Designing a nanobody against 7-cyano-7-deazaguanine synthase

The surface this nanobody covers on 7-cyano-7-deazaguanine synthase from Anaeromyxobacter dehalogenans spans helices, neighbouring strands and loops, and the amino-terminal tail. It presents a mixture of nonpolar and charged side chains.

Target sequence: MAKATSEARRAVVLLSGGLDSSTCLAVARAEGLEAHCLSVDYGQRHKGELARARRIARALGAAGHRVVKVDLSAFGGSALTDAAIAVPKGRSEARMARDIPVTYVPARNTVMLSLALAHAEVIGAEQIFVGVNAIDYSGYPDCRPAFLHAFERLAKVATRAGVEGHPLRIRAPLLRLSKAGIVRLGTKLGVPYRMTLSCYDPIRGRACGRCDACSLRRKGFAEAGVQDPTQYAK

Starting binder: EVQLVESGGGVVQPGGSLRLSCAASGFTDDLFTDAWYRQAAGIERELIASIIVEILTTYVDSVKGRFTISRDNSENTMYLQMNSLRAEDTGLYYCARRPIFQSNYQYWGQGTLVTVSS

Predicted structure:
């Protein structure tokens, strides 16, 4: 049996300022957890998401919010970290499901989960929440169930907590929900979606409307029957 | 006055099934997280399943794949379908309810006894 429930248990929540990570924070809070948000500045082209993450953390009652810098742009190789690589537009759902696009940032979730693991161990958190979704992002290897299972096994052997019999859990509550399911859940939980930005290639802070992320987001709101609050570029 | 009342407990053989019900009354239409807890003799209560706003379910590993939590808002009733029951599932089963974003479950039922024995 879990120990007495008079105090909230701590969780680290990876928070990027996008739709999925914001919904994941609301889920951690709805589970009654004390949420400690972690945002990673990894050298992404468009950095307005950190300010959005801070506002979202406050709006959803996070206990704290830390930003850590790790420059993945030094390696290049992704449209999200290298301006010379164009962000693909207008891709079909079939193409998205089949190919690993140039917007894939090599090892991004591995790095982010490793930082979350370190933070969780420092603050005594038992759980790490990550907003990955296998249905809509199957083209990214670090968003798949196999990756999450492998990382959880790593955490069990690679941490003081795991070795001492208190293994950290990797929580991906949105993993098997459609984007519409995520939007419906977050709407009931009060996620301020108008504050979020999911676009890979924003134009003056507005969503481009045509990248993979914009396509999935727009479809999600439409299928959920929820008014899309996103500010699209004209 | 708000109230949670469990029913559906009983004696069942290993491998059998039971369906527990938790009737809620006196609540306004506020957002809640509902859960089932289980208590074996001499042991602290353990959370075994929860459901957030009738959408997101969570289970402990020992019951995953065997138990299903659900909620019927039109009848103000939460359910726990228990399949493939084992001797270690024997215990008192409690339903619990907390307002969304609260840390502690504030409302509890009386418990219903489930006995799994040959």
């Amino acid at each position: 049996m879990a120990k007495a429930t008079s105090e909230a248990r701590r969780a680290v929540v990876l928070l990027s300022g996008g739709l999925d990570s914001s919904t994941c924070l609301a889920v951690a809070r709805a589970e009654g957890l004390e949420a400690h948000c972690l945002s990673v500045d990894y050298g992404q082209r468009h950095k307005g998401e950190l300010a959005r993450a801070r506002r979202i953390a406050r709006a959803l009652g996070a206990a704290g919010h830390r930003v850590v810098k790790v420059d993945l742009s030094a390696f290049g190789g992704s449209a999200l970290t290298d301006a010379a690589i164009a962000v693909p537009k207008g891709r079909s759902e079939a193409r998205m499901a089949r190919d690993i696009p140039v917007t894939y940032v090599p090892a991004r979730n591995t790095v982010m989960l490793s930082l979350a693991l370190a933070h969780a161990e420092v603050i005594g958190a038992e759980q790490i929440f990550v907003g990955v979704n296998a249905i809509d992002y199957s083209g990214y290897p670090d968003c798949r169930p196999a990756f999450l299972h492998a990382f959880e096994r790593l955490a069990k052997v690679a941490t003081r907590a795991g070795v001492e019999g208190h293994p950290l859990r990797i929580r991906a509550p949105l993993l098997r929900l459609s984007k519409a399911g995520i939007v419906r859940l977050g709407t009931k939980l009060g996620v301020p979606y108008r504050m979020t930005l999911s676009c890979y290639d924003p134009i003056r802070g507005r969503a481009c409307g045509r990248c993979d992320a914009c396509s999935l987001r727009r479809k999600g709101f439409a299928e959920a029957g929820v008014q899309d609050p996103t500010q699209y570029a004209k | 006055e708000v109230q949670l009342v469990e029913s559906g407990g009983g004696v069942v053989q290993p491998g059998g099934s039971l369906r527990l019900s938790c009737a809620a009354s006196g609540f306004t239409d506020d957002l809640f997280t509902d859960a089932w807890y289980r208590q074996a003799a001499g042991i602290e209560r353990e959370l075994i399943a929860s459901i957030i706003v009738e959408i997101l379910t969570t289970y402990v590993d020992s019951v995953k794949g065997r138990f299903t939590i659900s909620r019927d808002n039109s009848e103000n009733t939460m359910y726990l379908q228990m399949n493939s029951l084992r001797a270690e599932d024997t215990g008192l089963y409690y339903c619990a309810r907390r307002p969304i974003f609260q840390s502690n479950y504030q409302y509890w039922g009386q418990g219903t006894l489930v006995t799994v024995s040959s």

Every structure and binding outcome here comes from computation rather than measurement. Residues are numbered sequentially along each chain, not by an antibody scheme. Each candidate edits the best binder so far, called the reference, and its edits are discarded unless it takes that place.

Problem 1. Is the candidate with p.Leu31Gln and p.Ile100Tyr a stronger or weaker binder than the reference?

Solution. Neither; it is predicted to be about on par. In CDR1, Gln31 only grazes target Lys188, as leucine does. In CDR3, Tyr100 rests on target Ala30 and Leu189 just like isoleucine, so the larger ring finds no new partner.

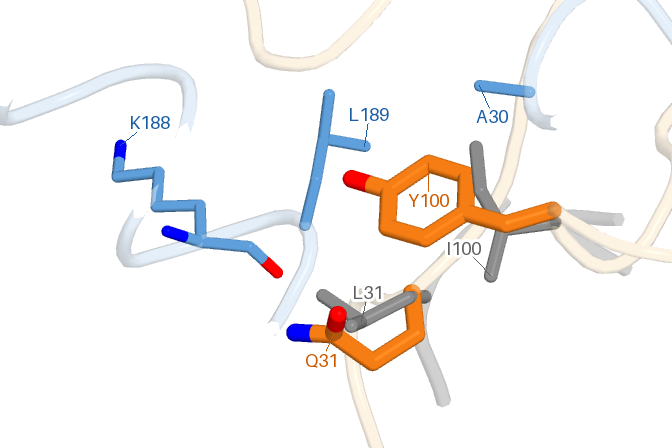
The edits p.Ile100Tyr and p.Leu31Gln, old side chains gray and new ones orange, with target Ala30, Lys188 and Leu189 in blue. The close-ups each come from a single predicted structure, whose polar contacts are dashed; some don't hold up in repeat predictions, and the text doesn't count them.

Problem 2. Are p.Thr33Val and p.Ile52Leu together favourable or unfavourable for binding?

Solution. Favourable, by prediction, and both enter the reference. Val33 gives up threonine's hydrogen bond to the backbone of target Ala30, while binder Phe101 gains a backbone-to-backbone bond with that residue. In CDR2, Leu52 reaches target Val27 as well as Ala30. Fuller cover of this nonpolar helix face may help, though neither edit is tested alone.

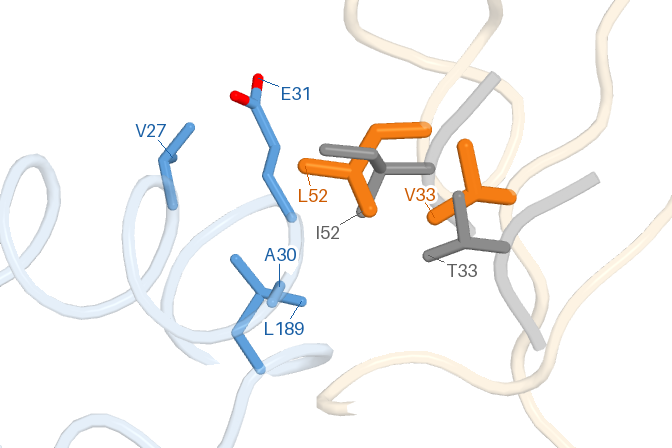
The edits p.Ile52Leu and p.Thr33Val beside target Val27, Ala30, Glu31 and Leu189.

Problem 3. Do p.Val53Tyr and p.Gln102Asn damage the interface?

Solution. Yes, predicted binding suffers badly. In the reference, Val53 lies against target Lys188 and Leu189, while Gln102 skims target Glu31 and Gly32. The candidate cannot be placed reliably, so crowding by the tyrosine ring is only a guess.

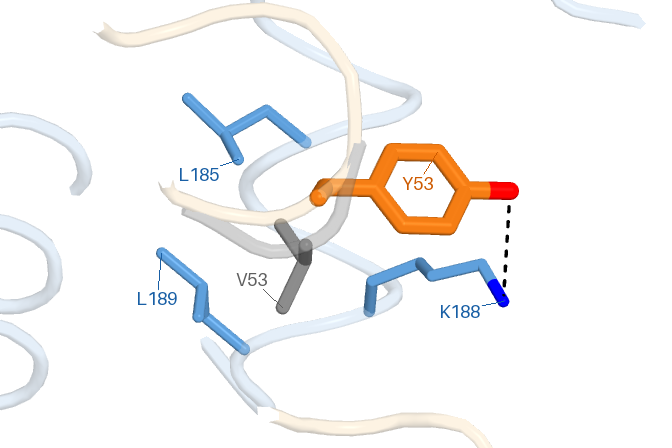
The edit p.Val53Tyr with target Leu185, Lys188 and Leu189.

Problem 4. How do p.Leu56Ile and p.Phe101Ile change binding?

Solution. They sharply erode predicted binding, leaving no dependable model of the complex. Beforehand, Leu56 contacts target Val27, Pro173 and Leu185, and Phe101 lies over target Arg29 and Ala30. Both replacements remain nonpolar, which suggests a problem of shape at one site or both.

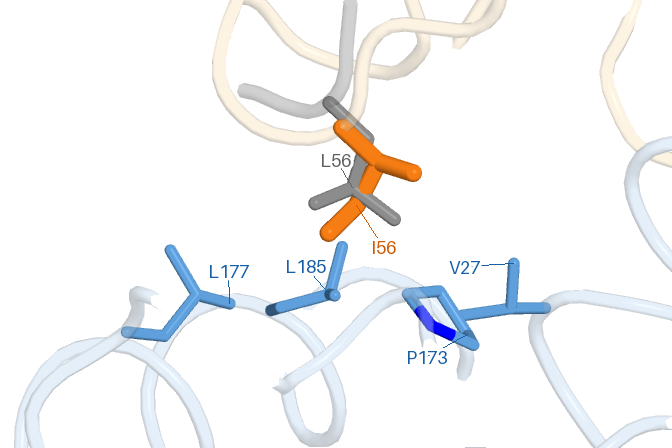
The edit p.Leu56Ile among target Val27, Pro173, Leu177 and Leu185.

Problem 5. Is the candidate with p.Val53Asp and p.Ser103Tyr an improvement or a regression?

Solution. A large predicted regression, with its position on the target uncertain. Aspartate puts a charge where Val53 meets target Lys188 and Leu189, and tyrosine adds bulk where Ser103 meets target Gly32. Either burying the charge or fitting the ring could be costly.

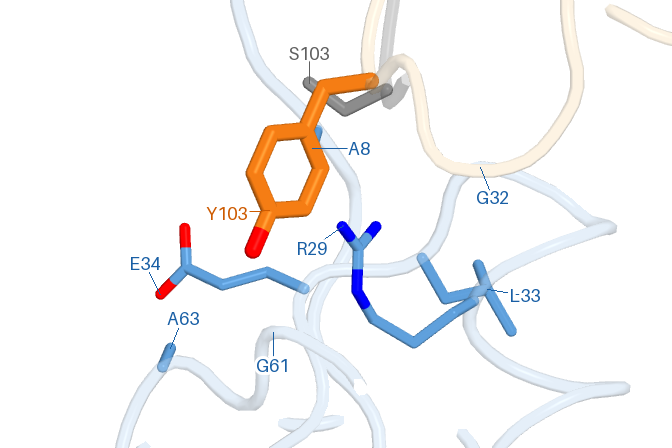
The edit p.Ser103Tyr, with the old binder overlaid on the new pose, near target Ala8, Arg29 and Gly32.

Problem 6. After p.Glu54Ile and p.Ile100Met, how well does the nanobody bind?

Solution. Far less well, the prediction suggests, and no convincing bound arrangement emerges. Isoleucine cannot keep the salt bridge from Glu54 to target Lys188, and methionine puts a longer, more flexible chain where Ile100 touches target Ala30. Their effects cannot be separated.

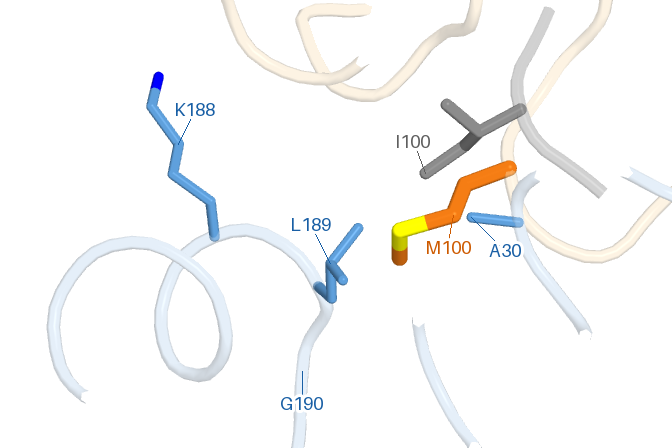
The edit p.Ile100Met near target Ala30, Lys188, Leu189 and Gly190.

Problem 7. Do p.Val53Leu and p.Arg98Lys make a stronger or weaker binder than the reference?

Solution. A much stronger one, as computed, and both edits are kept. Leu53 contacts target Lys188, where valine touches both Lys188 and Leu189. Lys98 preserves the hydrogen bond to the backbone of target Glu31 without arginine's additional packing. These contacts do not explain so large a gain.

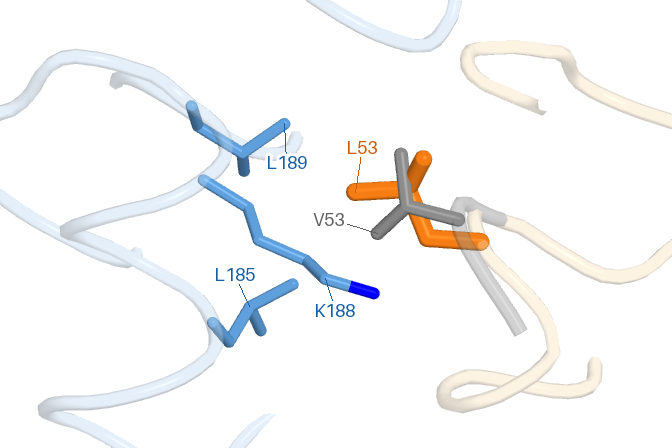
The edit p.Val53Leu beside target Leu185, Lys188 and Leu189.

Problem 8. Is combining p.Ile100Ala with p.Phe101Tyr favourable or unfavourable?

Solution. Unfavourable for predicted binding. Ala100 still touches target Ala30, and Tyr101 keeps phenylalanine's contacts while adding a hydrogen bond to the backbone of target Leu189. However, binder Leu52, Glu54 and Ile55 lose target Val27, Lys188 and Leu185, respectively. Those CDR2 losses may outweigh the new bond.

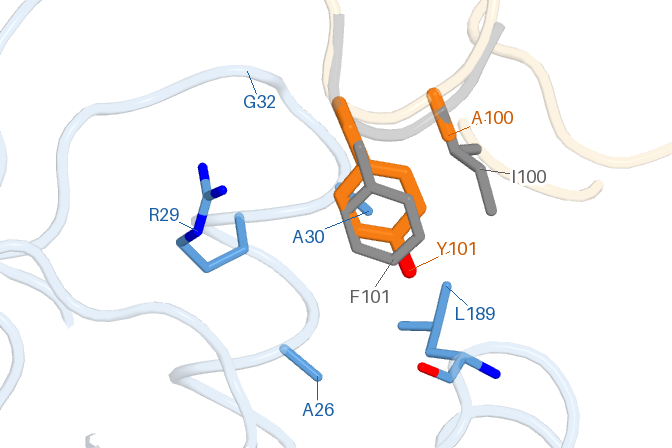
The edits p.Phe101Tyr and p.Ile100Ala with target Arg29, Ala30 and Leu189.

Problem 9. Would p.Leu56Val and p.Thr58Asn harm the interface?

Solution. No, modelled binding benefits slightly, and this becomes the reference. The shorter Val56 keeps target Val27 and Pro173 but releases Leu177 and Leu185, while binder Ile55 picks up Leu177. Asn58 leans on target Arg171, replacing threonine's hydrogen bond. Contacts are redistributed, with no obvious source for the small gain.

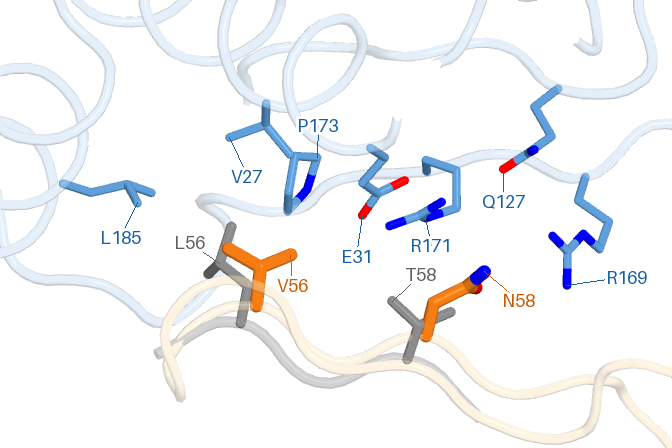
The edits p.Leu56Val and p.Thr58Asn near target Val27, Arg171, Pro173 and Leu185.

Problem 10. What do p.Leu52Ile and p.Ile100Val do to binding?

Solution. They erode it in the prediction. Residue 52 trades target Val27 and Ala30 for Glu31, and binder Val56 also loses Val27. Val100 retains target Ala30. Isoleucine branches closer to the backbone than leucine and may cover the nonpolar helix face less well.

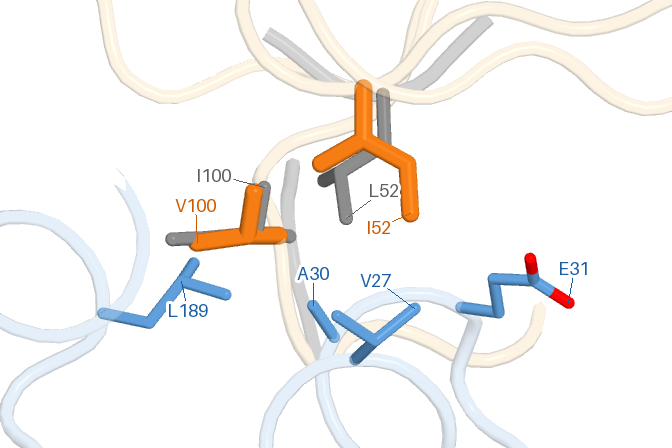
The edits p.Leu52Ile and p.Ile100Val with target Val27, Ala30, Glu31 and Leu189.

Problem 11. Do p.Asn58Asp and p.Ile100Val amount to an improvement or a regression?

Solution. Neither; computed binding is on par. Asp58 still contacts target Arg171 and adds salt bridges to it and Arg169, perhaps offset by the cost of stripping water from the charges. Val100 again keeps target Ala30, and its apparent harmlessness here points toward residue 52 in the previous candidate.

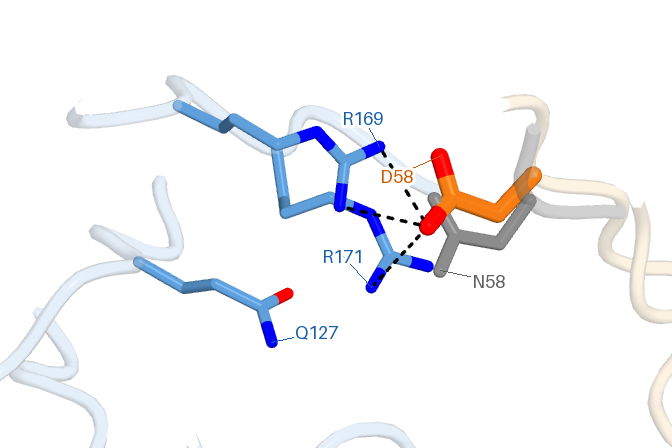
The edit p.Asn58Asp beside target Gln127, Arg169 and Arg171.

Problem 12. With p.Phe32Asn and p.Phe101Gly, how well does the nanobody bind?

Solution. About as well as before, by prediction. Binder residue 32 has no lasting target contact in either form. Gly101 loses the ring's packing against target Arg29 and Ala30 but keeps the backbone hydrogen bond to Ala30, which needs no side chain. Binder Leu52 gains target Leu189, possibly compensating.

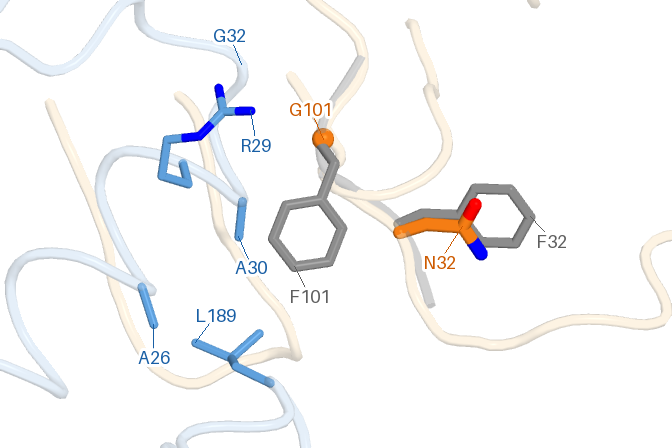
The edits p.Phe101Gly and p.Phe32Asn with target Ala26, Arg29, Ala30 and Gly32.

Problem 13. Is the candidate with p.Ile100Val and p.Asn104Arg stronger or weaker than the reference?

Solution. Neither; expected binding is similar. Val100 stays on target Ala30. Where Asn104 brushes the target's tail, Arg104 settles against Ser6 and hydrogen-bonds to its backbone. Contacts with a probably mobile tail may be worth little, and binder Asp61 meanwhile loses its salt bridge to target Lys156.

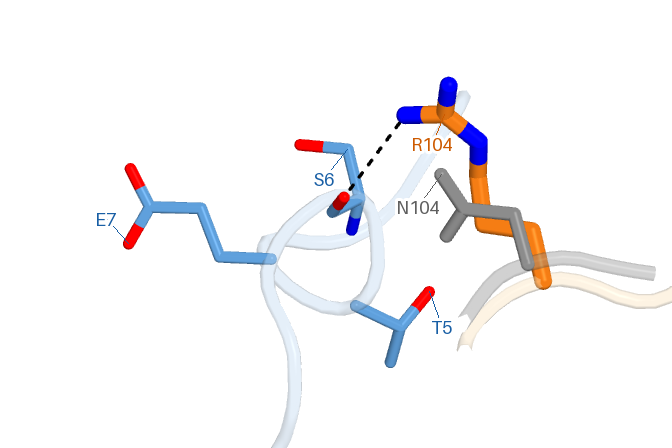
The edit p.Asn104Arg alongside target Thr5, Ser6 and Glu7.

Problem 14. Are p.Ile55Thr and p.Phe101Gly favourable or unfavourable?

Solution. Unfavourable, as modelled. Ile55 sits against target Leu177 and Leu185, whereas the smaller, polar Thr55 scarcely reaches Leu185. Gly101 again keeps only its backbone bond to target Ala30. Since that glycine is tolerated in candidate 12, lost nonpolar contact at residue 55 is the likelier cause.

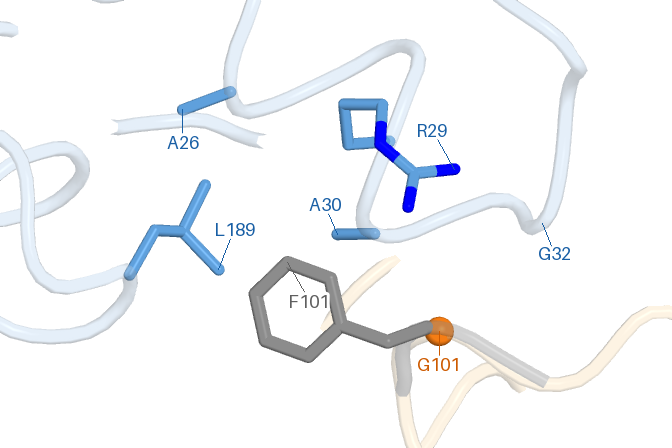
The edit p.Phe101Gly near target Ala26, Arg29, Ala30 and Leu189.

Problem 15. Is the interface damaged by p.Leu52Gly and p.Lys98Met?

Solution. Yes, binding is predicted to suffer greatly, and the nanobody has no reliable placement. Glycine removes the side chain covering target Val27 and Ala30, while methionine lacks lysine's amino group for bonding to the backbone of target Glu31. Either loss could matter.

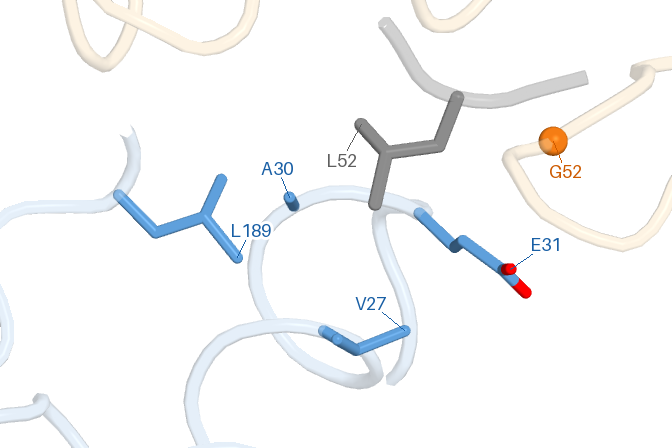
The edit p.Leu52Gly with target Val27, Ala30, Glu31 and Leu189.

Problem 16. How is binding affected by p.Val56Trp and p.Tyr59Lys?

Solution. It falls steeply in the prediction, with no trustworthy complex to inspect. Tryptophan may be too large for the place Val56 occupies against target Val27 and Pro173. Replacing Tyr59 could also disturb the hydrogen bond from its backbone to target Arg169.

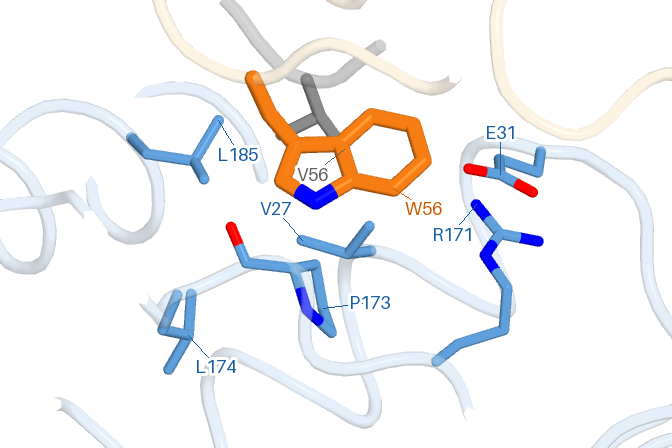
The edit p.Val56Trp among target Val27, Arg171, Pro173 and Leu185.

Problem 17. Is pairing p.Ile55Val with p.Phe101Gly an improvement or a regression?

Solution. Neither; it is predicted to perform on par. Val55 loses target Leu185 but holds Leu177, and Gly101 sheds the ring contacts while staying bonded to target Ala30. This candidate differs from candidate 14 only by valine in place of the similarly sized threonine, suggesting that residue 55 needs to be nonpolar.

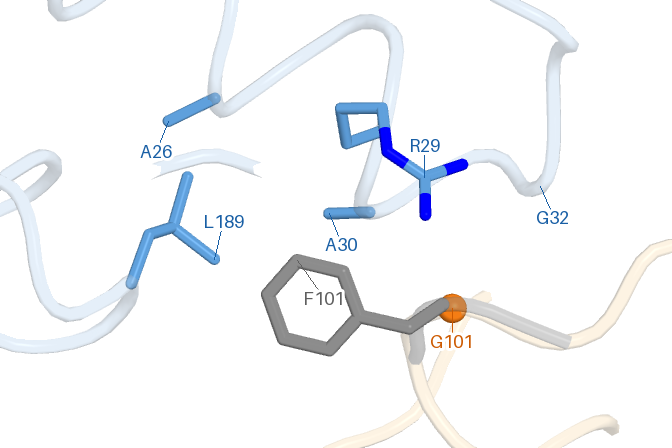
The edit p.Phe101Gly beside target Arg29, Ala30, Gly32 and Leu189.

Problem 18. After p.Asn58Tyr and p.Asn104Ile, how well does the nanobody bind?

Solution. Probably about as well as before, according to the model. Tyr58 keeps target Arg171 and adds packing and a hydrogen bond with Arg169. Ile104 rests on target Thr5, which asparagine only grazes. Binder Ser103 loses its hydrogen bond to target Gly32, and the added contacts bring no evident net benefit.

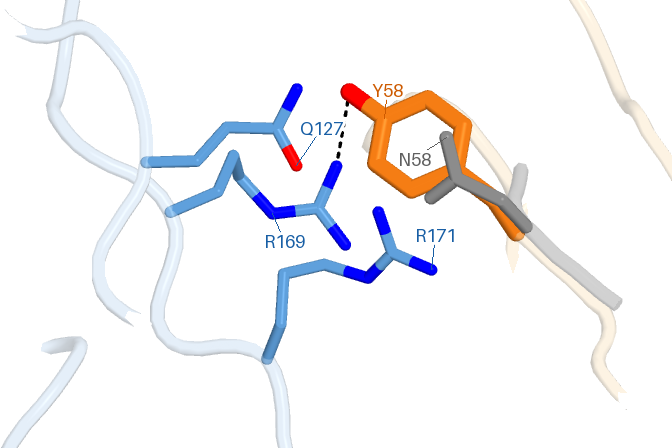
The edit p.Asn58Tyr with target Gln127, Arg169 and Arg171.

The best design overall is candidate 9, carrying p.Thr33Val, p.Ile52Leu, p.Val53Leu, p.Leu56Val, p.Thr58Asn and p.Arg98Lys. It is predicted to bind far better than the starting nanobody, and its interface is modelled with confidence.

Final binder: EVQLVESGGGVVQPGGSLRLSCAASGFTDDLFVDAWYRQAAGIERELIASILLEIVTNYVDSVKGRFTISRDNSENTMYLQMNSLRAEDTGLYYCARKPIFQSNYQYWGQGTLVTVSS

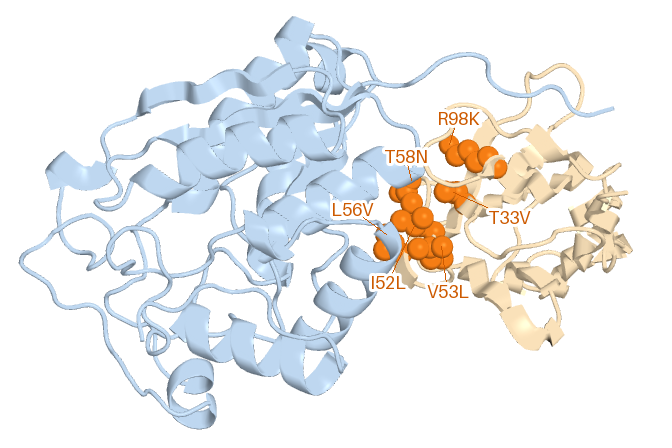
The whole final complex, target pale blue and binder pale orange, with side chains that differ from the start as orange spheres.

For this target, the predictions favour medium-sized aliphatic side chains in CDR2. Binder Leu52 covers target Val27 and Ala30, Leu53 meets target Lys188 and Leu189, isoleucine or valine at 55 reaches target Leu177, and Val56 fits against target Val27 and Pro173. In CDR3, the favoured design hydrogen-bonds to the target backbone at Glu31, Ala30 and Gly32, through binder Lys98, the backbone of residue 101 and Ser103, respectively.

The predictions tolerate valine at binder position 100 and glycine at 101, and show no net reward for extra contacts from 58 or 104. They disfavour polar threonine at 55 and candidates with glycine or isoleucine at 52, tyrosine or aspartate at 53, or tryptophan at 56. They also argue against pairing isoleucines at 56 and 101, or isoleucine at 54 with methionine at 100. Because the edits come in pairs, most of these preferences remain inferences about the individual positions.